Designing an antibody against a CopG family regulator

The target is a CopG family transcriptional regulator from Halobacteriales: MDSIPYKLRRSKVNEGRDQIPFFLREEVVADEDHLQDRLEDDLGEQVYKSDYREAAMVVAQRNPDLVAAVLREWGYDLR

The starting antibody Fv, with each chain numbered sequentially: VH: EVQLQQSGPELVKPGASVKISCKASGYNFAEYRMNWVKQSHGKNLEWIGLIEPGYGNTRYNQKFKGKATLTVDKSSRTAYMELLSLTSEDSAVYYCARQDNDNNSLDVWGAGTTVTVSS VL: DIQMTQTTSSLSASLGDRVTISCRASQDISKALHWYQQKPDGTVNLLIFYASSLESGVPSRFSGSGSGTDYSLTISNLEQEDIATYFCQQSKYLPLTFGGGTKLEIK

Computed backbone of the complex, before any changes:
Amino acid sequence: MDSIPYKLRRSKVNEGRDQIPFFLREEVVADEDHLQDRLEDDLGEQVYKSDYREAAMVVAQRNPDLVAAVLREWGYDLR
Amino acid sequence: EVQLQQSGPELVKPGASVKISCKASGYNFAEYRMNWVKQSHGKNLEWIGLIEPGYGNTRYNQKFKGKATLTVDKSSRTAYMELLSLTSEDSAVYYCARQDNDNNSLDVWGAGTTVTVSS
Amino acid sequence: DIQMTQTTSSLSASLGDRVTISCRASQDISKALHWYQQKPDGTVNLLIFYASSLESGVPSRFSGSGSGTDYSLTISNLEQEDIATYFCQQSKYLPLTFGGGTKLEIK
């Protein structure tokens, strides 16, 4: 039922969102800037931090095998 | 309390350089873009650029490339702007301002640093 | 670069008046429009963000509206402390750009 894209129909940037805090290591937070810069270059406009963070979560949810690979690098599923 | 404390006024000669500081407190310094803004003689505000304090990534207004250099020291939570090859056109008040993550406004400003270039 | 135009550079009004300051962008900025107050001592404060949202601690007599390319700031019931210069600024595109400012004086 959302024929109008979310960004275009909202009256506030975080309309309909809940605030959820993250614990992220400093290196992960710093690397996030590279993603934001790349997306802004590709899309030709500034991208709100909350938008690209939510988009990244959607991508992760659509790609559980990639998330699992990272978790194994951290020590999950050790044999 | 979120605060940005800027260094004091600078009187410098043409051709010299100056480095202005902006010390941040009361928030996670690494998470927010820091912007620098020039105001010439109480008139127009011009965006100079921004720095992302994580790895020190910068984005510059093309007009200020070669004139301004933005850096950070994460351990002291301080952003710096260096202005090179000063001329009288660089005489202005310079502000640092934090960029809000939720709406991209400049929600917290420093008090400004006056730079005066005179012979 | 996005040009931000405030056609009124100086404005004189009386205490208690209602004034409206206009800001026009050279292309659509999708409500990424913010209003700042610069007091005579040089202090700059955010008043309105994202076209119409009031920053915490800002009196409710300030309001913002607009979309696309046309935006406005309204100050109702003017008070002496409202003597300042008001700037609009867009954040959709880099470089960030400001309007030329509107200096408000109380006569």

All structures and binding outcomes here are computed predictions, not assay results.

Q: Is predicted binding better after light S30R, or not?

A: Not. It's worse. The serine grazes target K7, while the arginine grazes L8 instead. Light K92 gains a salt bridge to target E45, so the contacts don't explain the decline. The starting design remains the running best.

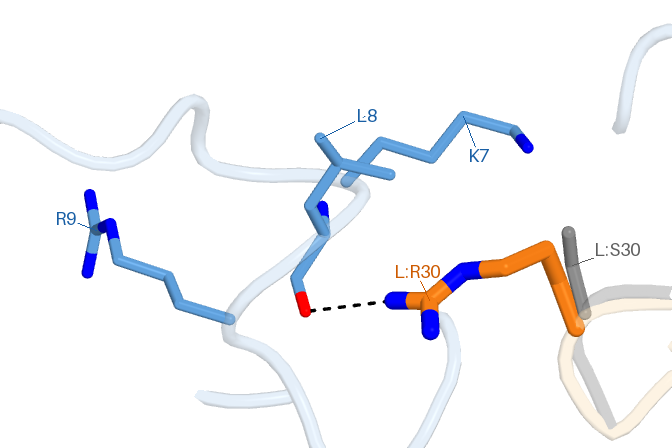
Light S30R beside target K7, L8 and R9, with the old side chain gray, the new one orange and target residues blue. These views use one predicted model apiece and draw its polar contacts as dashes; the description keeps to bonds found in a majority of the models.

Q: If you tried heavy N101G with light S52D, what outcome would you anticipate?

A: A predicted improvement, and both edits carry forward. Heavy N101 rests against target K49; the glycine makes a backbone-to-backbone hydrogen bond with it, perhaps because losing the side chain lets the loop approach. Light 52, previously out of steady contact, now brings a negative charge to the edge of target K12. Light K31 gains a hydrogen bond to the target S11 backbone as light Y50 leaves that residue. Either edit could be responsible.

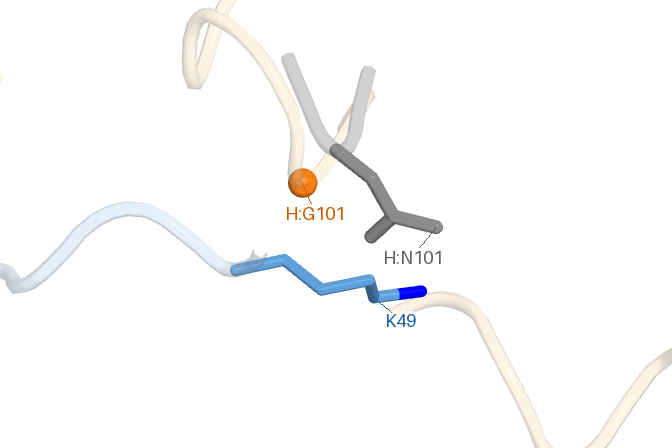
Heavy N101G with target K49.

Q: Where does the heavy A30I variant land relative to the running best?

A: Above it in the prediction, so it becomes the running best. The alanine in this first heavy-chain loop has no steady contact. Isoleucine reaches E26 and V29 on a target helix, and the added nonpolar packing probably explains the gain.

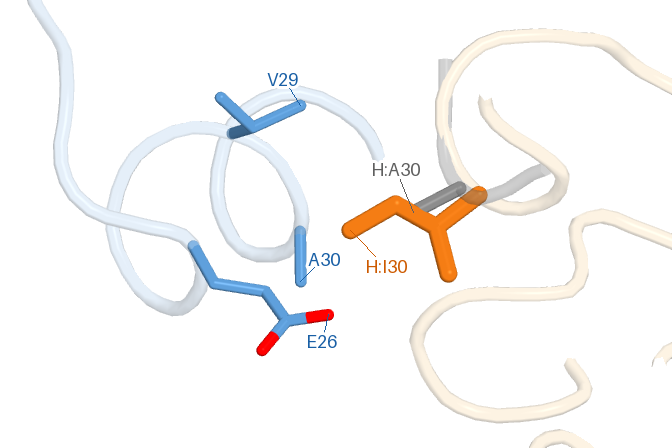
Heavy A30I with target E26, V29 and A30.

Q: Is modelled binding better after heavy Y55R plus light S30F, or not?

A: No, it's worse, and both are dropped. Heavy Y55 lies against target A30, D31 and H34 and hydrogen-bonds to D31. Arginine keeps A30 and forms a salt bridge to D31, but loses H34. Light F30 only brushes target L8, and the light K92 bridge to target E45 reappears. This round alone cannot separate the edits.

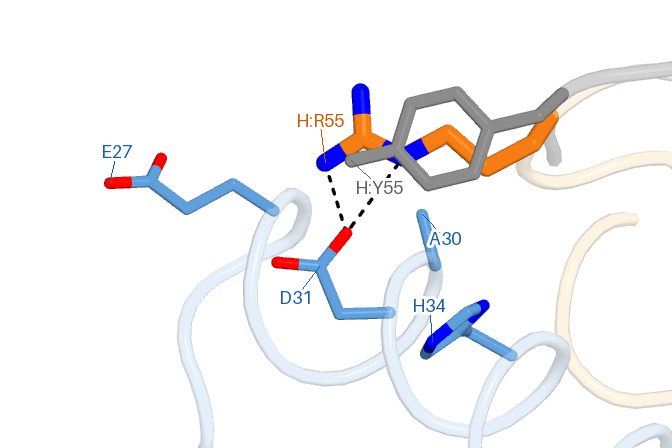
Heavy Y55R with target E27, A30, D31 and H34.

Q: What would you anticipate for binding if you tried heavy E52S?

A: Essentially no predicted change, and the edit is not kept. The glutamate sits near target D33 and D37, negative against negative. Serine removes that mismatch and still touches D33, while the heavy G54 backbone gains a hydrogen bond to D33. Heavy R59 loses one to the target D37 backbone, which may offset the benefit.

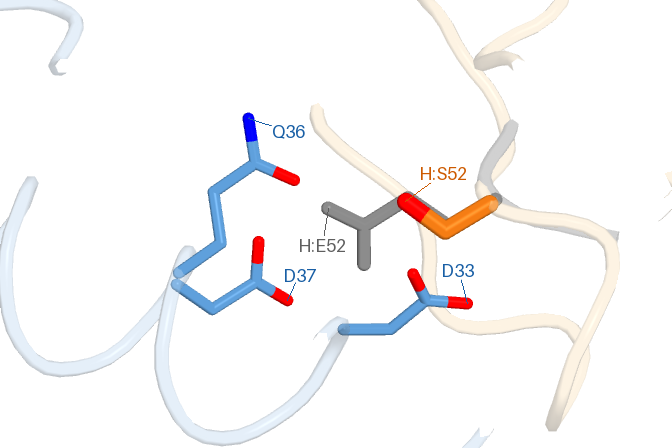
Heavy E52S with target D33, Q36 and D37.

Q: Where does the variant with heavy I30L and heavy E31Q land?

A: Below the running best, as computed. Leucine keeps target E26 but loses V29. Glutamine preserves the backbone hydrogen bond to target K49, though it gives up a negative charge near K49 and R53. Either loss might outweigh the hydrogen bond that heavy G54 gains to target D33.

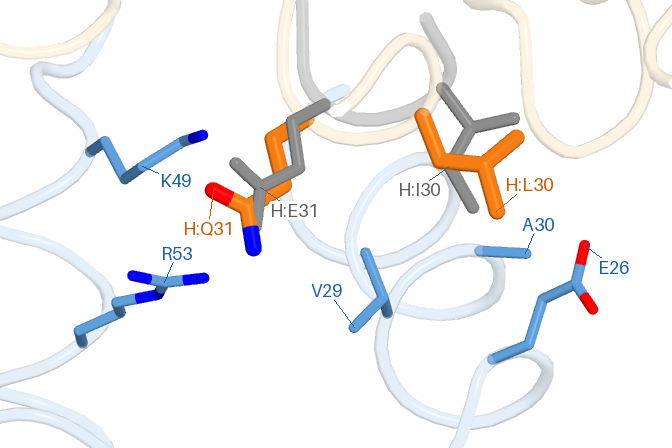
Heavy I30L and E31Q with target E26, V29, A30, K49 and R53.

Q: Is predicted binding better after heavy Y55R alone, or not?

A: Not better; unchanged, so tyrosine stays. Arginine again trades contact with target H34 for a salt bridge to D31, and heavy E31 picks up target V29. The trade seems even, which points to light S30F as the likely cost in the earlier pair.

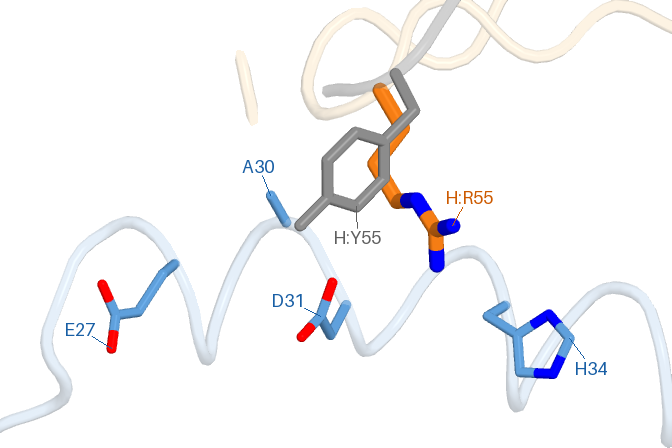
Heavy Y55R with target E27, A30, D31 and H34.

Q: If you tried heavy R33N with heavy N104M, what would you anticipate?

A: A steep predicted decline. Heavy R33 forms salt bridges to target D37 and E40, hydrogen-bonds to Q46 and leans on Q36; asparagine barely reaches Q36. Methionine at heavy 104 adds target V47 to the existing Y48 contact, and heavy E31 gains bridges to target K49 and R53. However, heavy Q99 and light S91 both lose their hydrogen bonds to target Q46. Removing the arginine is the likelier cause, though it is not tested alone.

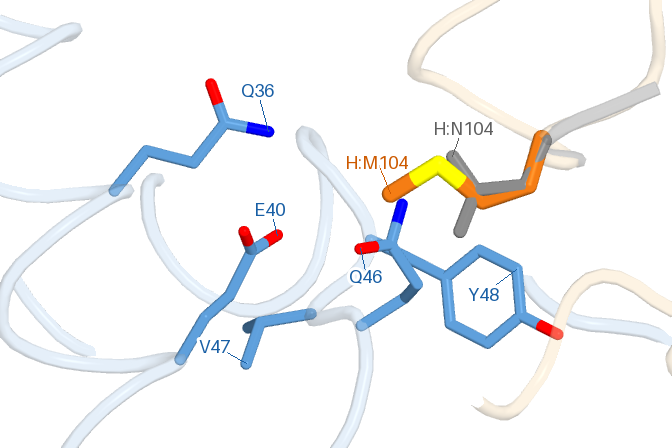
Heavy N104M with target Q36, E40, Q46, V47 and Y48.

Q: Where does heavy E31N plus light L94S land relative to the running best?

A: Below it in the model. Asparagine keeps the backbone hydrogen bond to target K49 but, like glutamine, removes the charge. Light L94, in the third light-chain loop, packs against target Q46, and serine lets that contact go. Both losses may contribute.

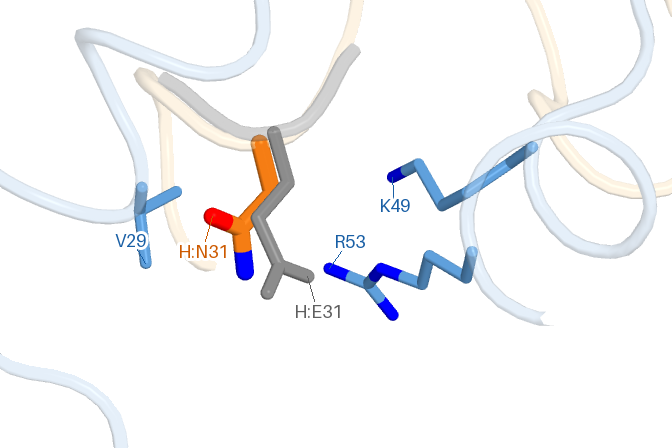
Heavy E31N with target V29, K49 and R53.

Q: Is computed binding better after heavy E52N and heavy Q99T, or not?

A: Not. It's worse. Asparagine acts much like serine at heavy 52, removing the like charge and keeping target D33, which heavy G54 again hydrogen-bonds. Threonine at heavy 99 seems too short to replace glutamine's hydrogen bond to target Q46, making it the stronger suspect.

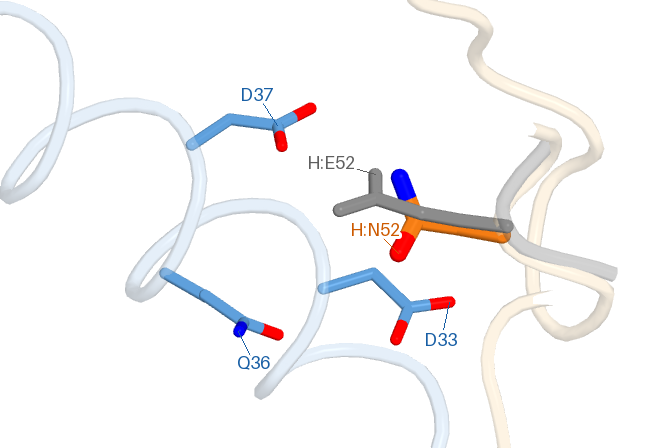
Heavy E52N with target D33, Q36 and D37.

Q: What outcome would you anticipate from heavy E52N with heavy Y55D?

A: A predicted decline. Heavy N52 hydrogen-bonds to target D37, and heavy G54 to D33. Heavy D55 touches and hydrogen-bonds to target H34, but gives up A30 and D31 and puts a negative charge near D33 and D37. The repulsion removed at one position probably returns at the other.

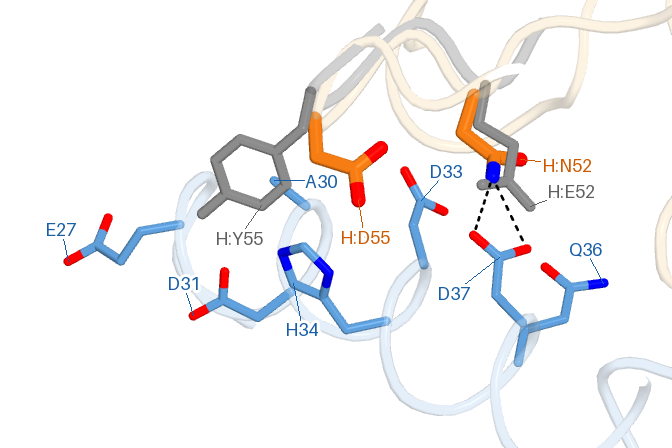
Heavy Y55D and E52N with target E27, A30, D31, D33, H34, Q36 and D37.

Q: Where does the variant with heavy Y55G and heavy G101V land?

A: Its predicted binding falls below the running best. Without the tyrosine ring, heavy 55 only skims target A30 and D33. Valine at heavy 101 rests on target K49, as the original asparagine does, and loses glycine's backbone hydrogen bond. Each edit removes something plausibly useful.

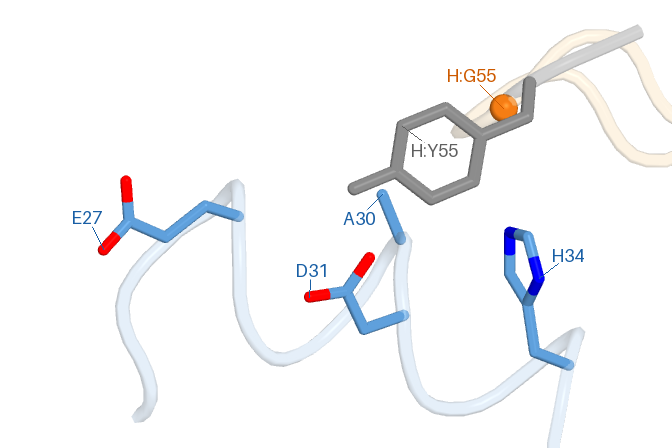
Heavy Y55G with target E27, A30, D31 and H34.

Q: Is predicted binding better after light Y50R and light L96W, or not?

A: No, it's far worse. Light Y50 lies against target K12 and V13; arginine keeps V13 but shifts from K12 to Y48. Tryptophan at light 96, like leucine, hardly touches target Q46. Heavy Q99 and light S91 lose their hydrogen bonds to Q46, and light K31 loses its bond to target S11, although heavy E31 gains bridges to target K49 and R53. Added bulk or positive charge near the basic target loop may unsettle the fit.

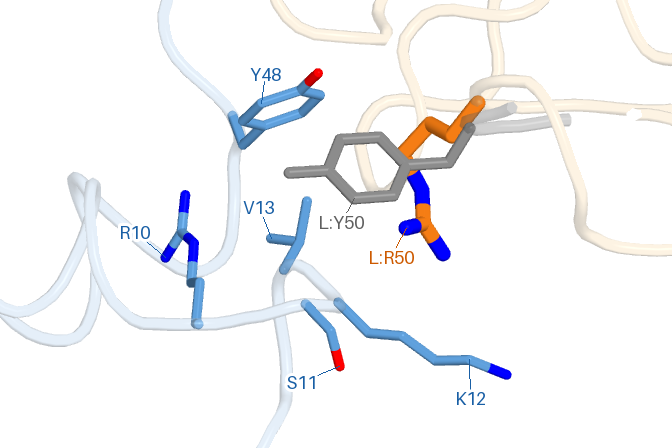
Light Y50R with target R10, S11, K12, V13 and Y48.

Q: If you tried heavy I30W with heavy R59S, what would you anticipate?

A: A large predicted decline. Tryptophan, despite its size, only grazes target E26 and V29, where isoleucine packs. Serine at heavy 59 gives up salt bridges to target D37, E40 and D41, plus a hydrogen bond to the D37 backbone. That probably costs most, though the edits are not separated.

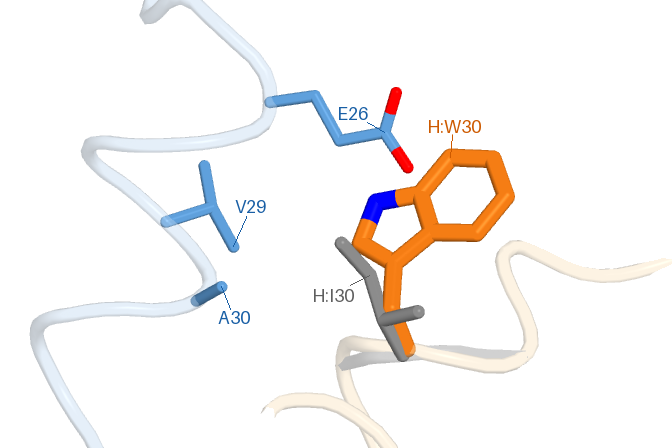
Heavy I30W with target E26, V29 and A30.

Q: Where does heavy E52S plus heavy Y55K land relative to the running best?

A: Above it in the prediction, and both edits carry forward. Serine removes the negative charge near target D33 and D37. Lysine keeps tyrosine's contacts with target A30, D31 and H34, adds D33, forms a salt bridge to D31 and hydrogen-bonds to D33 through its backbone. Heavy G54 and N57 gain hydrogen bonds to target D33 and H34, respectively. Since E52S alone is neutral, the gain seems to need the lysine, perhaps together with the serine. Unlike arginine, it adds charge while keeping H34.

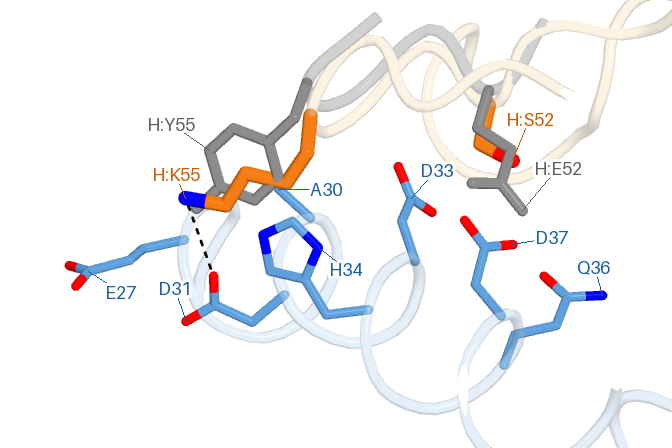
Heavy Y55K and E52S with target E27, A30, D31, D33, H34, Q36 and D37.

Q: Is modelled binding better after heavy G54P and light L96A, or not?

A: Not. It's much worse. Proline touches target A30 and D33 but has no backbone NH, and glycine's hydrogen bond to D33 disappears. Heavy K55 loses its own bond to D33 and its packing on D31, and heavy I30 loses target V29. Light A96 gives up a faint contact with target Q46. A distorted heavy loop is a plausible cause, though the alanine may contribute.

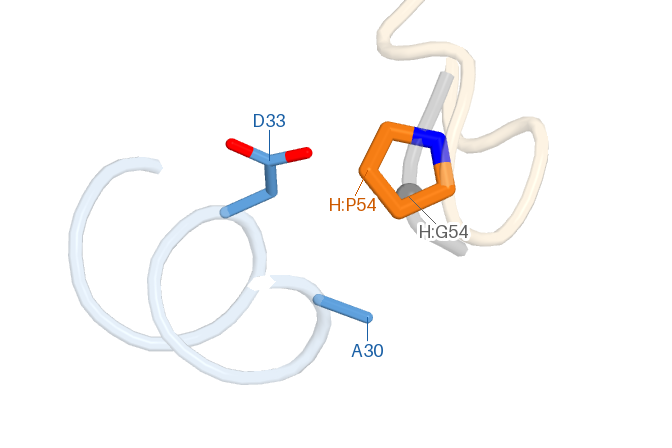
Heavy G54P with target A30 and D33.

The overall best carries heavy A30I, E52S, Y55K and N101G with light S52D. It is predicted to bind far better than the start, with a confidently modelled interface in which light D52 forms a salt bridge to target K12.

Its sequences are: VH: EVQLQQSGPELVKPGASVKISCKASGYNFIEYRMNWVKQSHGKNLEWIGLISPGKGNTRYNQKFKGKATLTVDKSSRTAYMELLSLTSEDSAVYYCARQDGDNNSLDVWGAGTTVTVSS VL: DIQMTQTTSSLSASLGDRVTISCRASQDISKALHWYQQKPDGTVNLLIFYADSLESGVPSRFSGSGSGTDYSLTISNLEQEDIATYFCQQSKYLPLTFGGGTKLEIK

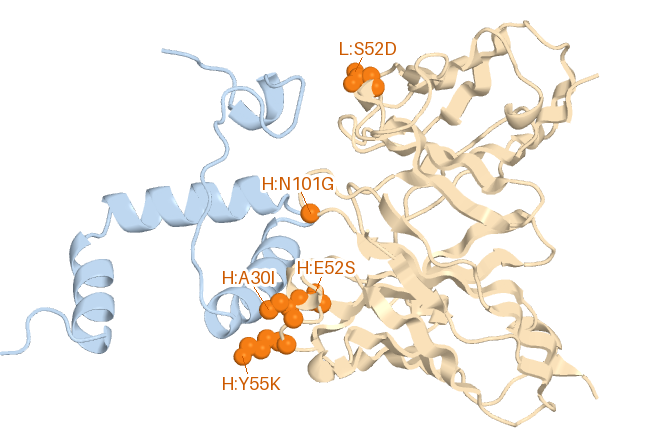
The final complex, target pale blue and binder pale orange, with side chains that differ from the start as orange spheres.

What this target wants, according to the predictions, is chiefly positive charge along its acidic helix. They favor arginines at heavy 33 and 59 facing target D37, E40 and D41, and lysine at heavy 55 against D31, paired with a small neutral residue at heavy 52. Isoleucine at heavy 30 suits target E26 and V29, and glycines at heavy 54 and 101 suit backbone hydrogen bonds to target D33 and K49.

The predictions also favor keeping target Q46 surrounded by heavy R33 and Q99 and light S91, K92 and L94. Near the target's basic residues they favor acids at heavy 31 and light 52, with tyrosine at light 50. They argue against large residues at light 30, negative charge at heavy 55, proline at heavy 54 and shortening either heavy arginine, although most of these warnings rest on paired edits.